The nanobody covered a patch of helix and loop on its target, a DUF3795 domain-containing protein from Candidatus Bathyarchaeota archaeon. This surface combined hydrophobic side chains, some acidic residues, and a neighbouring glutamine and lysine near the end of a helix.

The target sequence, possibly one domain of the protein, was: MADMDHSLLAPCGILCTLCVAYQGYTMKGTQRKHKCTGCRDYNKNCAFLKRDCEKLKENLVDYCIECIDFPCENLMRIDKRYREKYETSLIENLCEIQKIGATQFIEKQLERYKCPNCRETICMHTVKCYNCGYQLQS

The starting nanobody was: QVQLQESGGGLVQAGGSLRLSCAASGTTDNIGEMGWYRQAPGKERELVAGIFNNIVTEYADSVKSRFTISRDNAKNTVYLQMNSLKPEDTAVYYCAAINRIRDNEEYWGQGTQVTVSS

Co-folded model of the target and the binder:
């Protein structure tokens, strides 16, 4: 079995390596003093579900789709924002993870966001590659 | 342990309709997505439709607008309403419950034959 690190696949279905905060930047492009280490760590800059959900805080579920209340109101609100702003559905991601598993899902996400210029990871929030400056057309 | 039992298959003329049922029994409190898959002779098994908690549904492009998946949680039963059937829909239809997150478990029914004659 591949030993891919699934800890960066957030409980909400976002791969944290795609996130602007994990990559070390703000939405305005300034470099953060303290880089996000992933949603599964207790991270004060990216905890919208984990901060407000005791089941995630106490590790009672690994993914929101495992919760009896899935999809809950908080998840649906954030899902709508992501559909509108980032062409991404958290709920669809979670369903895909359940069907194909975390490893295959991560591989698909990394291919989707691979920088065509330098092959590093493009940020999903800003659609910019911070390694080479490439800007993905949206 | 989960057992899935399909019913409702059969022979139908093109343009007709069928409704498939899949009843789940056993220890059903950890069932994740339930769905319908189909396999025609010589082809790989493919997803037809899936449903999560009566809210999230998905469909193969080839069946969109013609097929509708629904779930009765009280009966632990999933239905596939198939309208405007085409000969290309001929296959064995399998009910499945798949969860590759916690337990990496797959449960499959025995399958029910759907045959659409021209």
């Amino acid at each position: 079995m591949a030993d891919m690190d699934h800890s960066l696949l957030a409980p909400c279905g976002i791969l944290c390596t795609l996130c602007v905060a994990y990559q070390g930047y703000t939405m305005k492009g300034t470099q953060r003093k303290h880089k996000c280490t992933g949603c599964r760590d207790y991270n004060k800059n990216c905890a919208f579900l984990k901060r407000d959900c005791e089941k995630l805080k106490e590790n009672l579920v690994d993914y929101c789709i495992e919760c009896i209340d899935f999809p809950c109101e908080n998840l649906m609100r954030i899902d709508k924002r992501y559909r509108e702003k980032y062409e991404t559905s958290l709920i669809e991601n979670l369903c895909e993870i359940q069907k194909i598993g975390a490893t295959q899902f991560i591989e698909k996400q990394l291919e989707r966001y691979k920088c065509p210029n330098c092959r590093e990871t493009i940020c999903m929030h800003t659609v910019k590659c911070y390694n080479c400056g490439y800007q993905l057309q949206s | 342990q989960v057992q899935l039992q399909e019913s409702g298959g059969g022979l139908v003329q093109a343009g007709g309709s069928l409704r498939l049922s899949c009843a789940a029994s056993g220890t059903t409190d950890n069932i994740g997505e339930m769905g319908w898959y189909r396999q025609a002779p010589g082809k790989e098994r493919e997803l037809v439709a899936g449903i999560f908690n009566n809210i999230v549904t998905e469909y193969a492009d080839s069946v969109k607008s013609r097929f509708t998946i629904s779930r009765d949680n009280a009966k632990n039963t999933v239905y596939l309403q198939m309208n405007s059937l085409k000969p290309e829909d001929t296959a064995v239809y399998y009910c499945a419950a798949i969860n590759r997150i916690r337990d990496n478990e797959e449960y499959w029914g025995q399958g029910t034959q759907v045959t659409v004659s021209s």

All structures and binding effects described here were computed, and none was measured. Residues are numbered sequentially along each chain, without an antibody numbering scheme.

In the binder's CDR2, Phe52, Ile55 and Val56 covered the target's Ile65, Cys95, Pro71 and Ile91. Binder Asn53 hydrogen-bonded to the backbone of target Phe70, and binder Glu58 formed a salt bridge with target Lys99. CDR1 and CDR3 gathered around target Gln98, while binder Arg102 paired with target Glu66. Each step mutated the parent, meaning the best binder design so far, and was judged against it.

Step 1 combined F52Y with R100P and gave a predicted loss. In the parent, Phe52 rested against target Ile65 and Cys95, and Arg100 shared a backbone hydrogen bond with target Gln98. The variant could not be placed reliably. Tyrosine adds a hydroxyl beside a hydrophobic patch, and proline restricts the backbone and lacks an amide hydrogen, so either could have interfered.

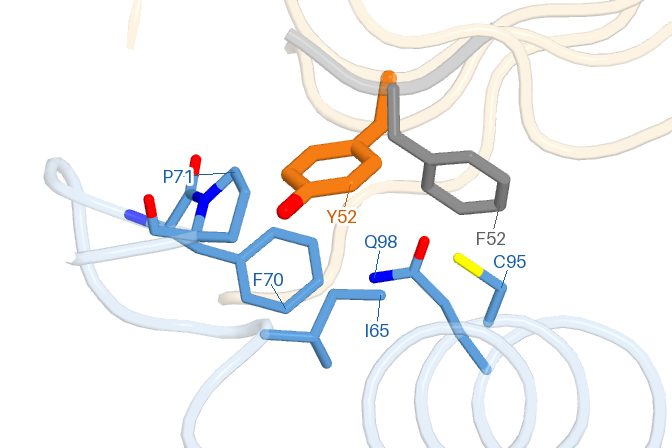
F52Y is overlaid on the parent's pose near target Ile65, Cys95 and Gln98, with the old side chain gray, the new one orange and target residues blue. These views use one predicted model apiece and draw its polar contacts as dashes; the description keeps to bonds found in a majority of the models.

With G32S in step 2, computed binding went down. The binder's Gly32, in CDR1, had only grazed target Gln98, and the serine variant had no dependable pose. So faint a contact did not explain the loss, though the loop may have needed glycine's small size or flexibility.

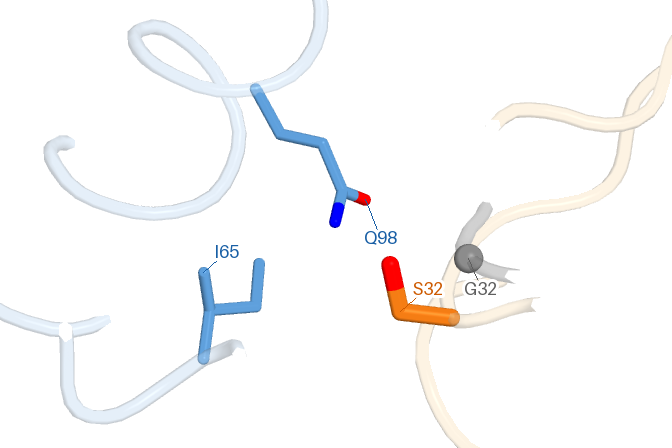
G32S is overlaid on the parent's pose beside target Ile65 and Gln98.

Step 3 introduced F52N and N99T, and predicted binding was reduced. Binder Phe52 had covered target Ile65 and Cys95, while binder Asn99 lay against target Gln98. The new contacts were uncertain. Trading an aromatic ring for a small amide plausibly left the hydrophobic patch poorly covered, but the threonine's share could not be separated.

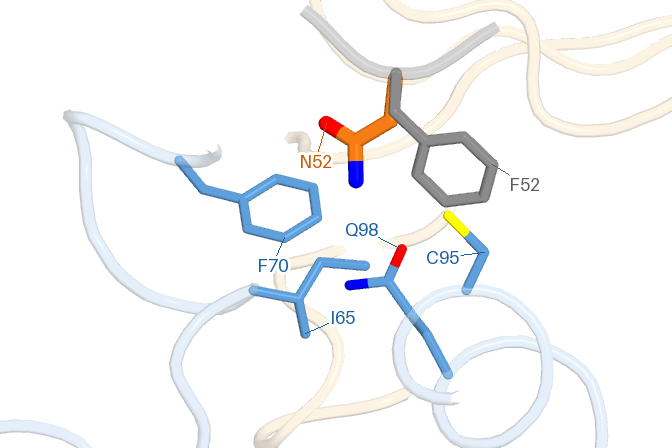
F52N is shown on the parent's pose with target Ile65, Phe70, Cys95 and Gln98.

The E58D and I98E variant of step 4 was expected to be a weaker binder. The parent's Glu58 paired with target Lys99, and its Ile98 brushed target Gln98 and Lys99. No trustworthy arrangement emerged for the variant. Aspartate keeps the charge but may have been too short for the salt bridge, and a new charge at the base of CDR3 may have unsettled that loop.

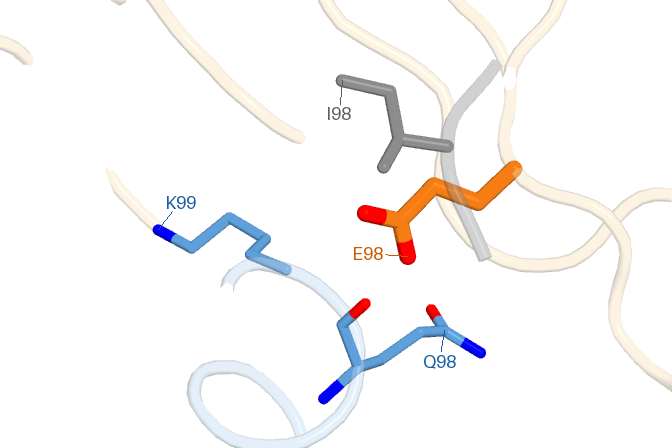
I98E is laid onto the parent's pose next to target Gln98 and Lys99.

Step 5 made R100S alone, for a predicted loss. Binder Arg100 had hydrogen-bonded to the backbones of target Gln98 and Lys99 and lain along target Lys99 and Ile100. Serine's contacts could not be established. Since serine can still make backbone hydrogen bonds, the result suggested that the long side chain itself contributed.

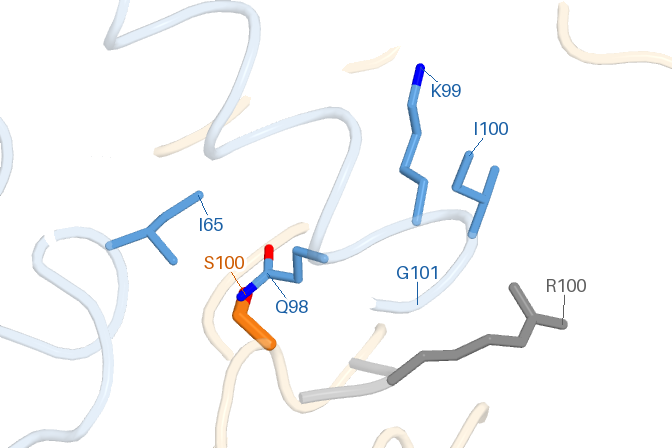
R100S is overlaid on the parent's pose near target Gln98, Lys99, Ile100 and Gly101.

Step 6 made F52W alone, for a predicted gain. Like the phenylalanine, binder Trp52 sat against target Ile65 and Cys95, but it also hydrogen-bonded to target Gln98. An indole offers a broad hydrophobic face together with an NH donor, which probably suited a site where nonpolar residues adjoin a glutamine. This design became the parent.

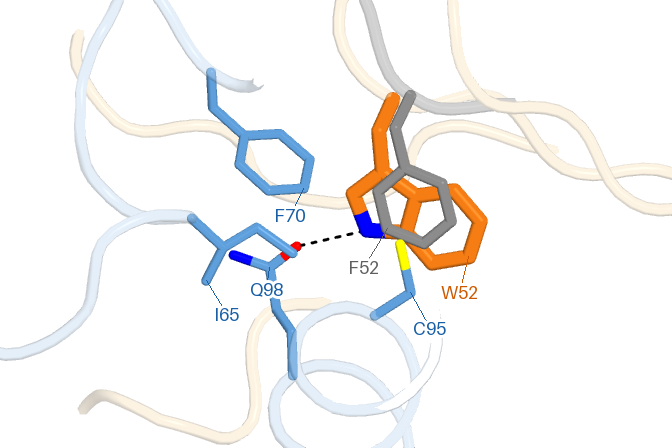
F52W is shown with target Ile65, Phe70, Cys95 and Gln98.

After N30K and I98T in step 7, computed binding went down sharply. Binder Asn30 had no lasting contact with the target, and binder Ile98 only skimmed target Gln98 and Lys99. The variant's placement was uncertain, and these contacts did not account for so large a loss. An effect on loop shape was possible.

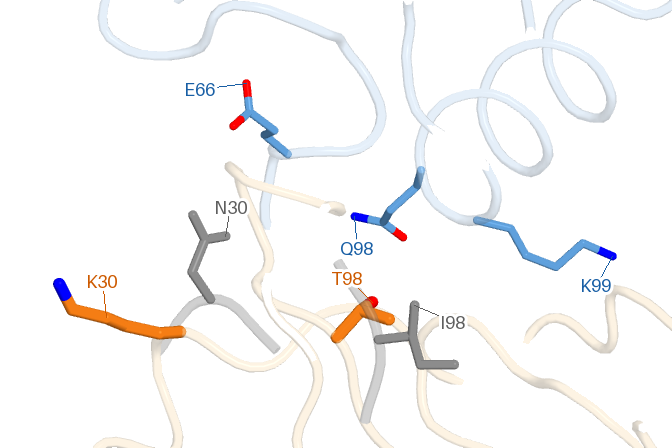
N30K and I98T are overlaid on the parent's pose with target Glu66, Gln98 and Lys99.

Step 8 paired R100K with R102S, and predicted binding was greatly reduced. The parent's Arg100 held the target's helix end from Gln98 to Ile100, and its Arg102 formed salt bridges with target Asp62 and Glu66. No reliable pose was found. Lysine preserves a positive charge whereas serine removes it, making the salt bridges a plausible casualty, though neither mutation was isolated.

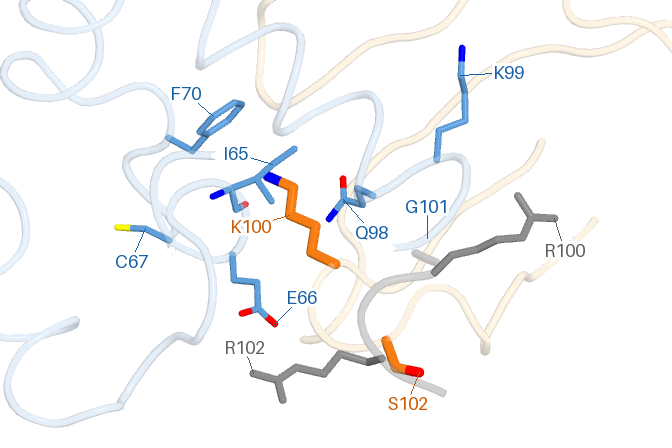
R100K and R102S are laid onto the parent's pose near target Glu66, Gln98, Lys99 and Gly101.

G32N and R100L, in step 9, brought a large predicted loss. Binder Gly32 had lightly touched target Gln98, and binder Arg100 had bonded to the target backbone at Gln98 and Lys99. Where the replacements sat was unresolved. Asparagine may have crowded CDR1, while leucine lacks arginine's reach, charge and side-chain donors.

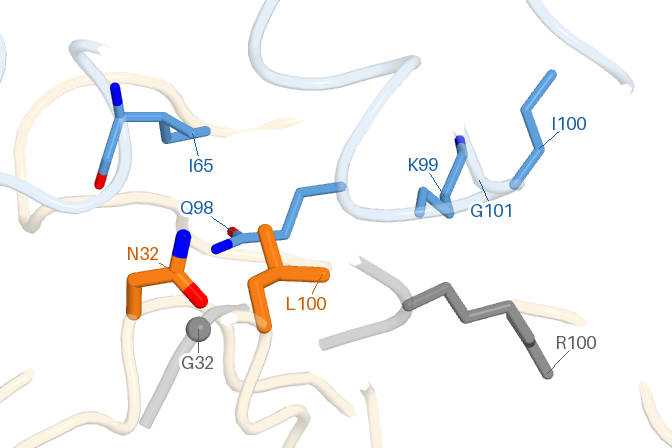
G32N and R100L are shown on the parent's pose with target Ile65, Gln98, Lys99 and Ile100.

Step 10 changed CDR1 with I31R and E33M, and predicted binding was improved. Binder Ile31 had made no persistent contact, whereas Arg31 hydrogen-bonded through its backbone to target Gln98. Binder Met33 kept the backbone bond to target Gln98 that Glu33 had made. The loop may have settled more closely against the glutamine, although neither mutation could be credited alone. Both were carried forward with Trp52.

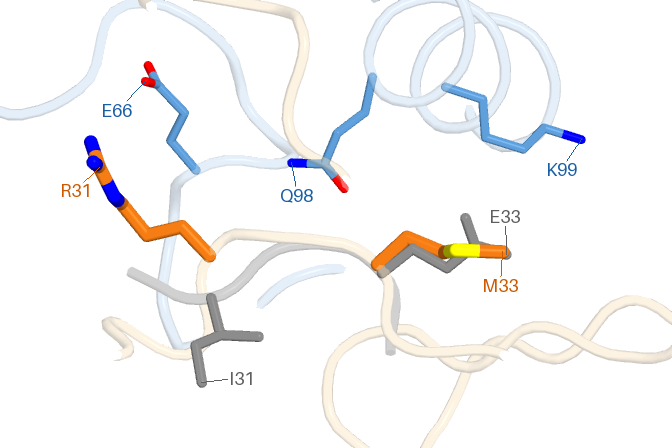
I31R and E33M are shown beside target Glu66, Gln98 and Lys99.

With I55S in step 11, the design was expected to be a much weaker binder. The parent's Ile55, in CDR2, had leaned on target Pro71, and the serine variant could not be positioned with confidence. A small polar side chain is a poor partner for proline's nonpolar ring, so this single mutation pointed to an important hydrophobic contact.

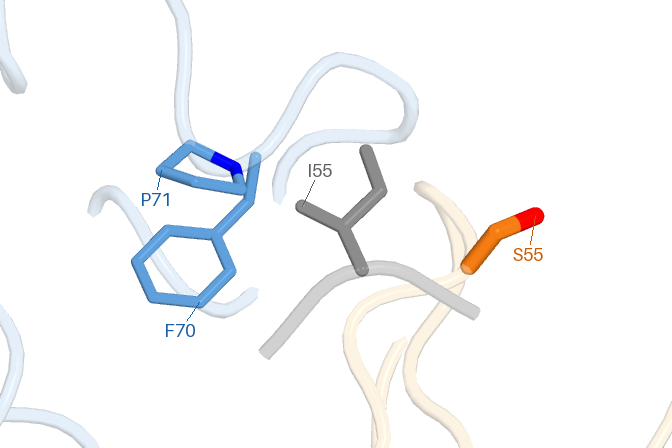
I55S is shown with target Phe70 and Pro71.

Step 12 brought in M33H and R100Y, and computed binding went down. Binder His33 retained the backbone bond to target Gln98 and added contact with target Lys99. Binder Tyr100 kept its backbone bond to target Gln98 and still lay along target Lys99 and Ile100, but arginine's bond to the Lys99 backbone was gone. Losing the positive charge may have mattered, or histidine may have fitted less well than methionine.

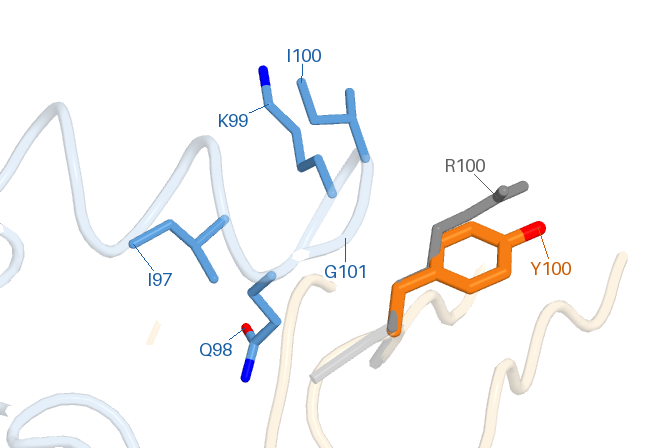
R100Y is shown against the target stretch from Ile97 to Gly101.

R100K and E106D together gave a predicted gain in step 13. Binder Lys100 preserved the backbone bond to target Gln98 and the contacts with target Lys99 and Ile100, and it also reached target Gly101. Binder position 106 had no stable target contact before or after. Lysine may have fitted the helix end better, though an indirect effect of aspartate could not be excluded. Like tyrosine, it gave up the bond to the target's Lys99 backbone, so that bond appeared dispensable. The result also cast more suspicion on R102S in step 8. Both R100K and E106D entered the parent.

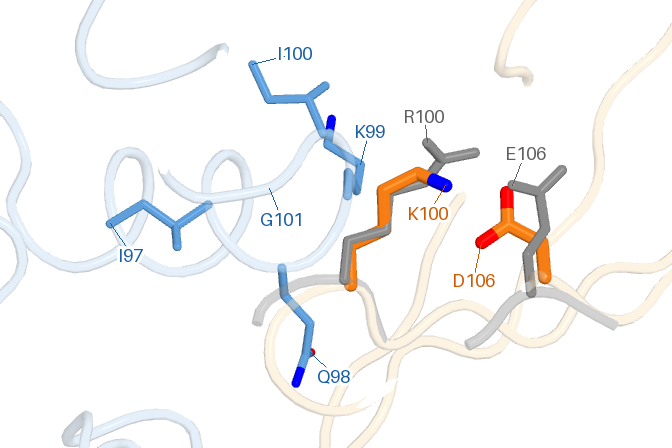
R100K and E106D are shown with the target stretch from Ile97 to Gly101.

In step 14, W52F and N99Y greatly reduced predicted binding. Binder Phe52 still touched target Ile65, Cys95 and Lys99, but merely rested against target Gln98 where tryptophan had hydrogen-bonded. Binder Tyr99 also stayed against Gln98, while exchanging asparagine's hydrogen bond to it for one to target Glu66. Elsewhere, binder Arg102 gained packing against target Asp62, and binder Lys100 lost touch with target Gly101. The new contacts apparently could not replace the hydrogen bonds to the glutamine.

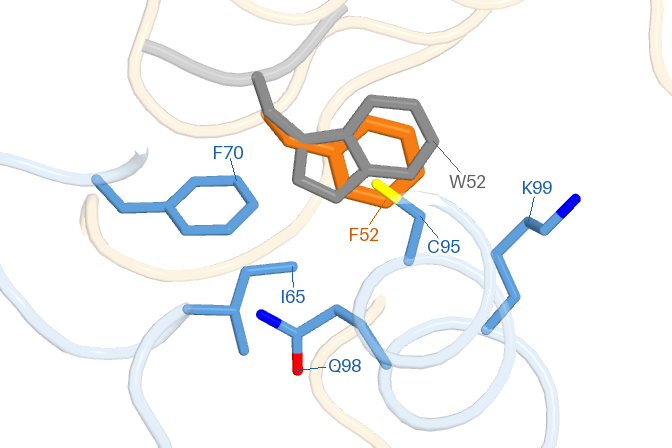
W52F is shown among target Ile65, Phe70, Cys95, Gln98 and Lys99.

Step 15 tried W52D with I101Y, and the result was a large predicted loss. The parent's Trp52 covered target Ile65, Cys95 and Lys99 and bonded to target Gln98, while its Ile101 nestled against target Tyr63, Ile97 and Gln98. The variant had no convincing placement. Aspartate would put a charge on a largely nonpolar patch, and tyrosine may have been too bulky for isoleucine's niche.

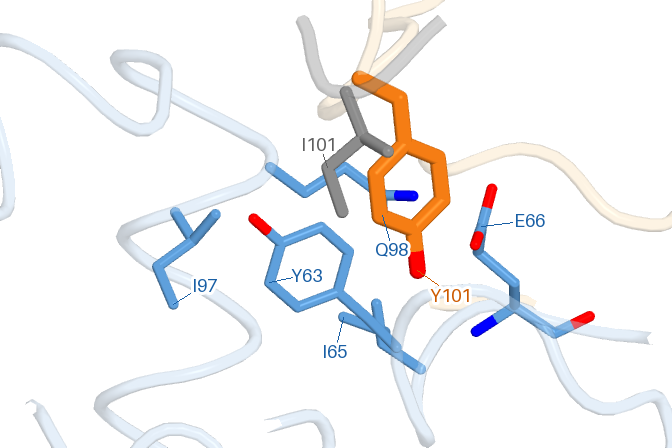
I101Y is overlaid on the parent's pose near target Tyr63, Ile97 and Gln98.

M33P and E58Y followed in step 16, and computed binding fell steeply. Both positions had engaged target Lys99 in this parent, binder Met33 by packing and binder Glu58 by a salt bridge. The new contacts could not be read reliably. Tyrosine cannot supply the negative charge, and proline may have distorted CDR1, so the hold on the lysine could have suffered from both.

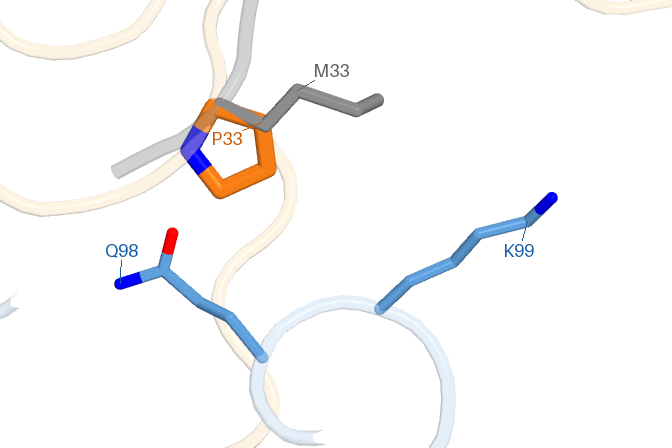
M33P is shown beside target Gln98 and Lys99.

The step 17 variant, carrying G32K and W52R, was expected to be a far weaker binder. Binder Gly32 had sat at the fringe of target Gln98, to which binder Trp52 bonded while covering target Ile65, Cys95 and Lys99. Modelling left the new arrangement in doubt. Lysine may not have fitted in glycine's place, and arginine would exchange the indole's hydrophobic face for a positive charge near target Lys99.

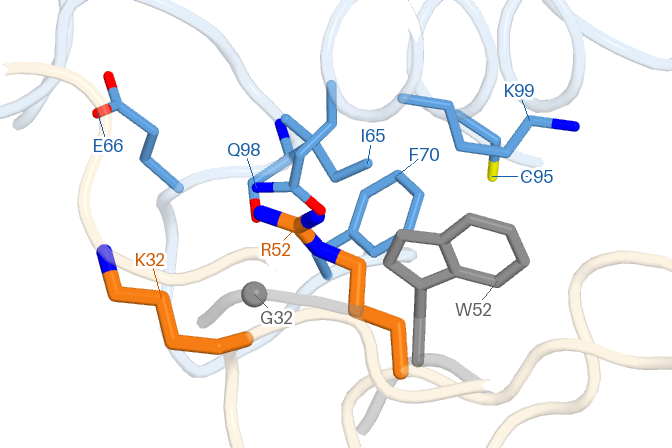
G32K and W52R are laid onto the parent's pose with target Ile65, Cys95, Gln98 and Lys99.

Step 18 combined K100F with R102G, and predicted binding was strongly reduced. Binder Lys100 had run along the target from Gln98 to Gly101, and binder Arg102 had paired with target Asp62 and Glu66. The variant yielded no dependable pose. Both mutations removed positive charge from CDR3, and glycine may also have loosened the loop, but their effects could not be told apart.

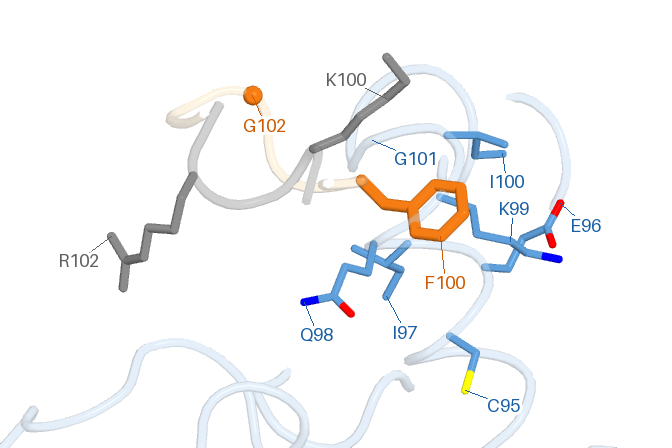
K100F and R102G are overlaid on the parent's pose along the target stretch from Cys95 to Gly101.

The best design overall came from step 13. It carried I31R, E33M, F52W, R100K and E106D, had a confidently modelled interface, and was expected to be a much stronger binder than the starting nanobody.

Its sequence was: QVQLQESGGGLVQAGGSLRLSCAASGTTDNRGMMGWYRQAPGKERELVAGIWNNIVTEYADSVKSRFTISRDNAKNTVYLQMNSLKPEDTAVYYCAAINKIRDNEDYWGQGTQVTVSS

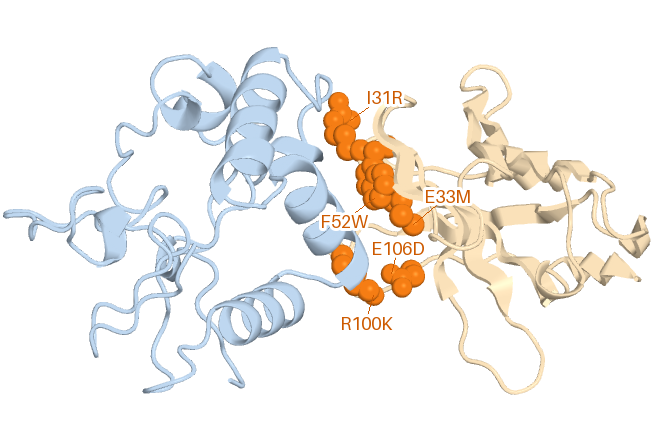
The whole final complex is shown with the target pale blue, the binder pale orange and the side chains that differ from the start as orange spheres.

The predictions favored a binder that surrounded target Gln98 with hydrogen bonds, from its own Trp52 and Asn99 and the backbones of Arg31 and Lys100. Tryptophan was the best residue tried at binder position 52, joining that bonding to hydrophobic cover of target Ile65 and Cys95, and it was the only predicted gain traced to a single mutation. Nonpolar side chains carried the neighbouring surface: binder Ile55 on target Pro71, binder Val56 on target Phe70, Pro71 and Ile91, and binder Ile101 on target Tyr63 and Ile97. The binder's Val56 and Asn53, the latter bonded to the target's Phe70 backbone, were never varied.

Around this core, the predictions favored long side chains and complementary charges. Target Lys99 was held by the binder's Glu58, with Met33 and Ile98 packed against it. The target's Asp62 and Glu66 were met by binder Arg102, with binder Arg31 also lying against Glu66 and bonding to its backbone. Binder position 100 did best with lysine or arginine. The predictions argued against serine at binder positions 32, 55 and 100, each tested alone. With less certainty, because the mutations came in pairs, they also argued against small polar or charged residues at binder position 52, prolines at 33 or 100, and replacing the binder's Glu58, Ile98, Asn99, Ile101 or Arg102.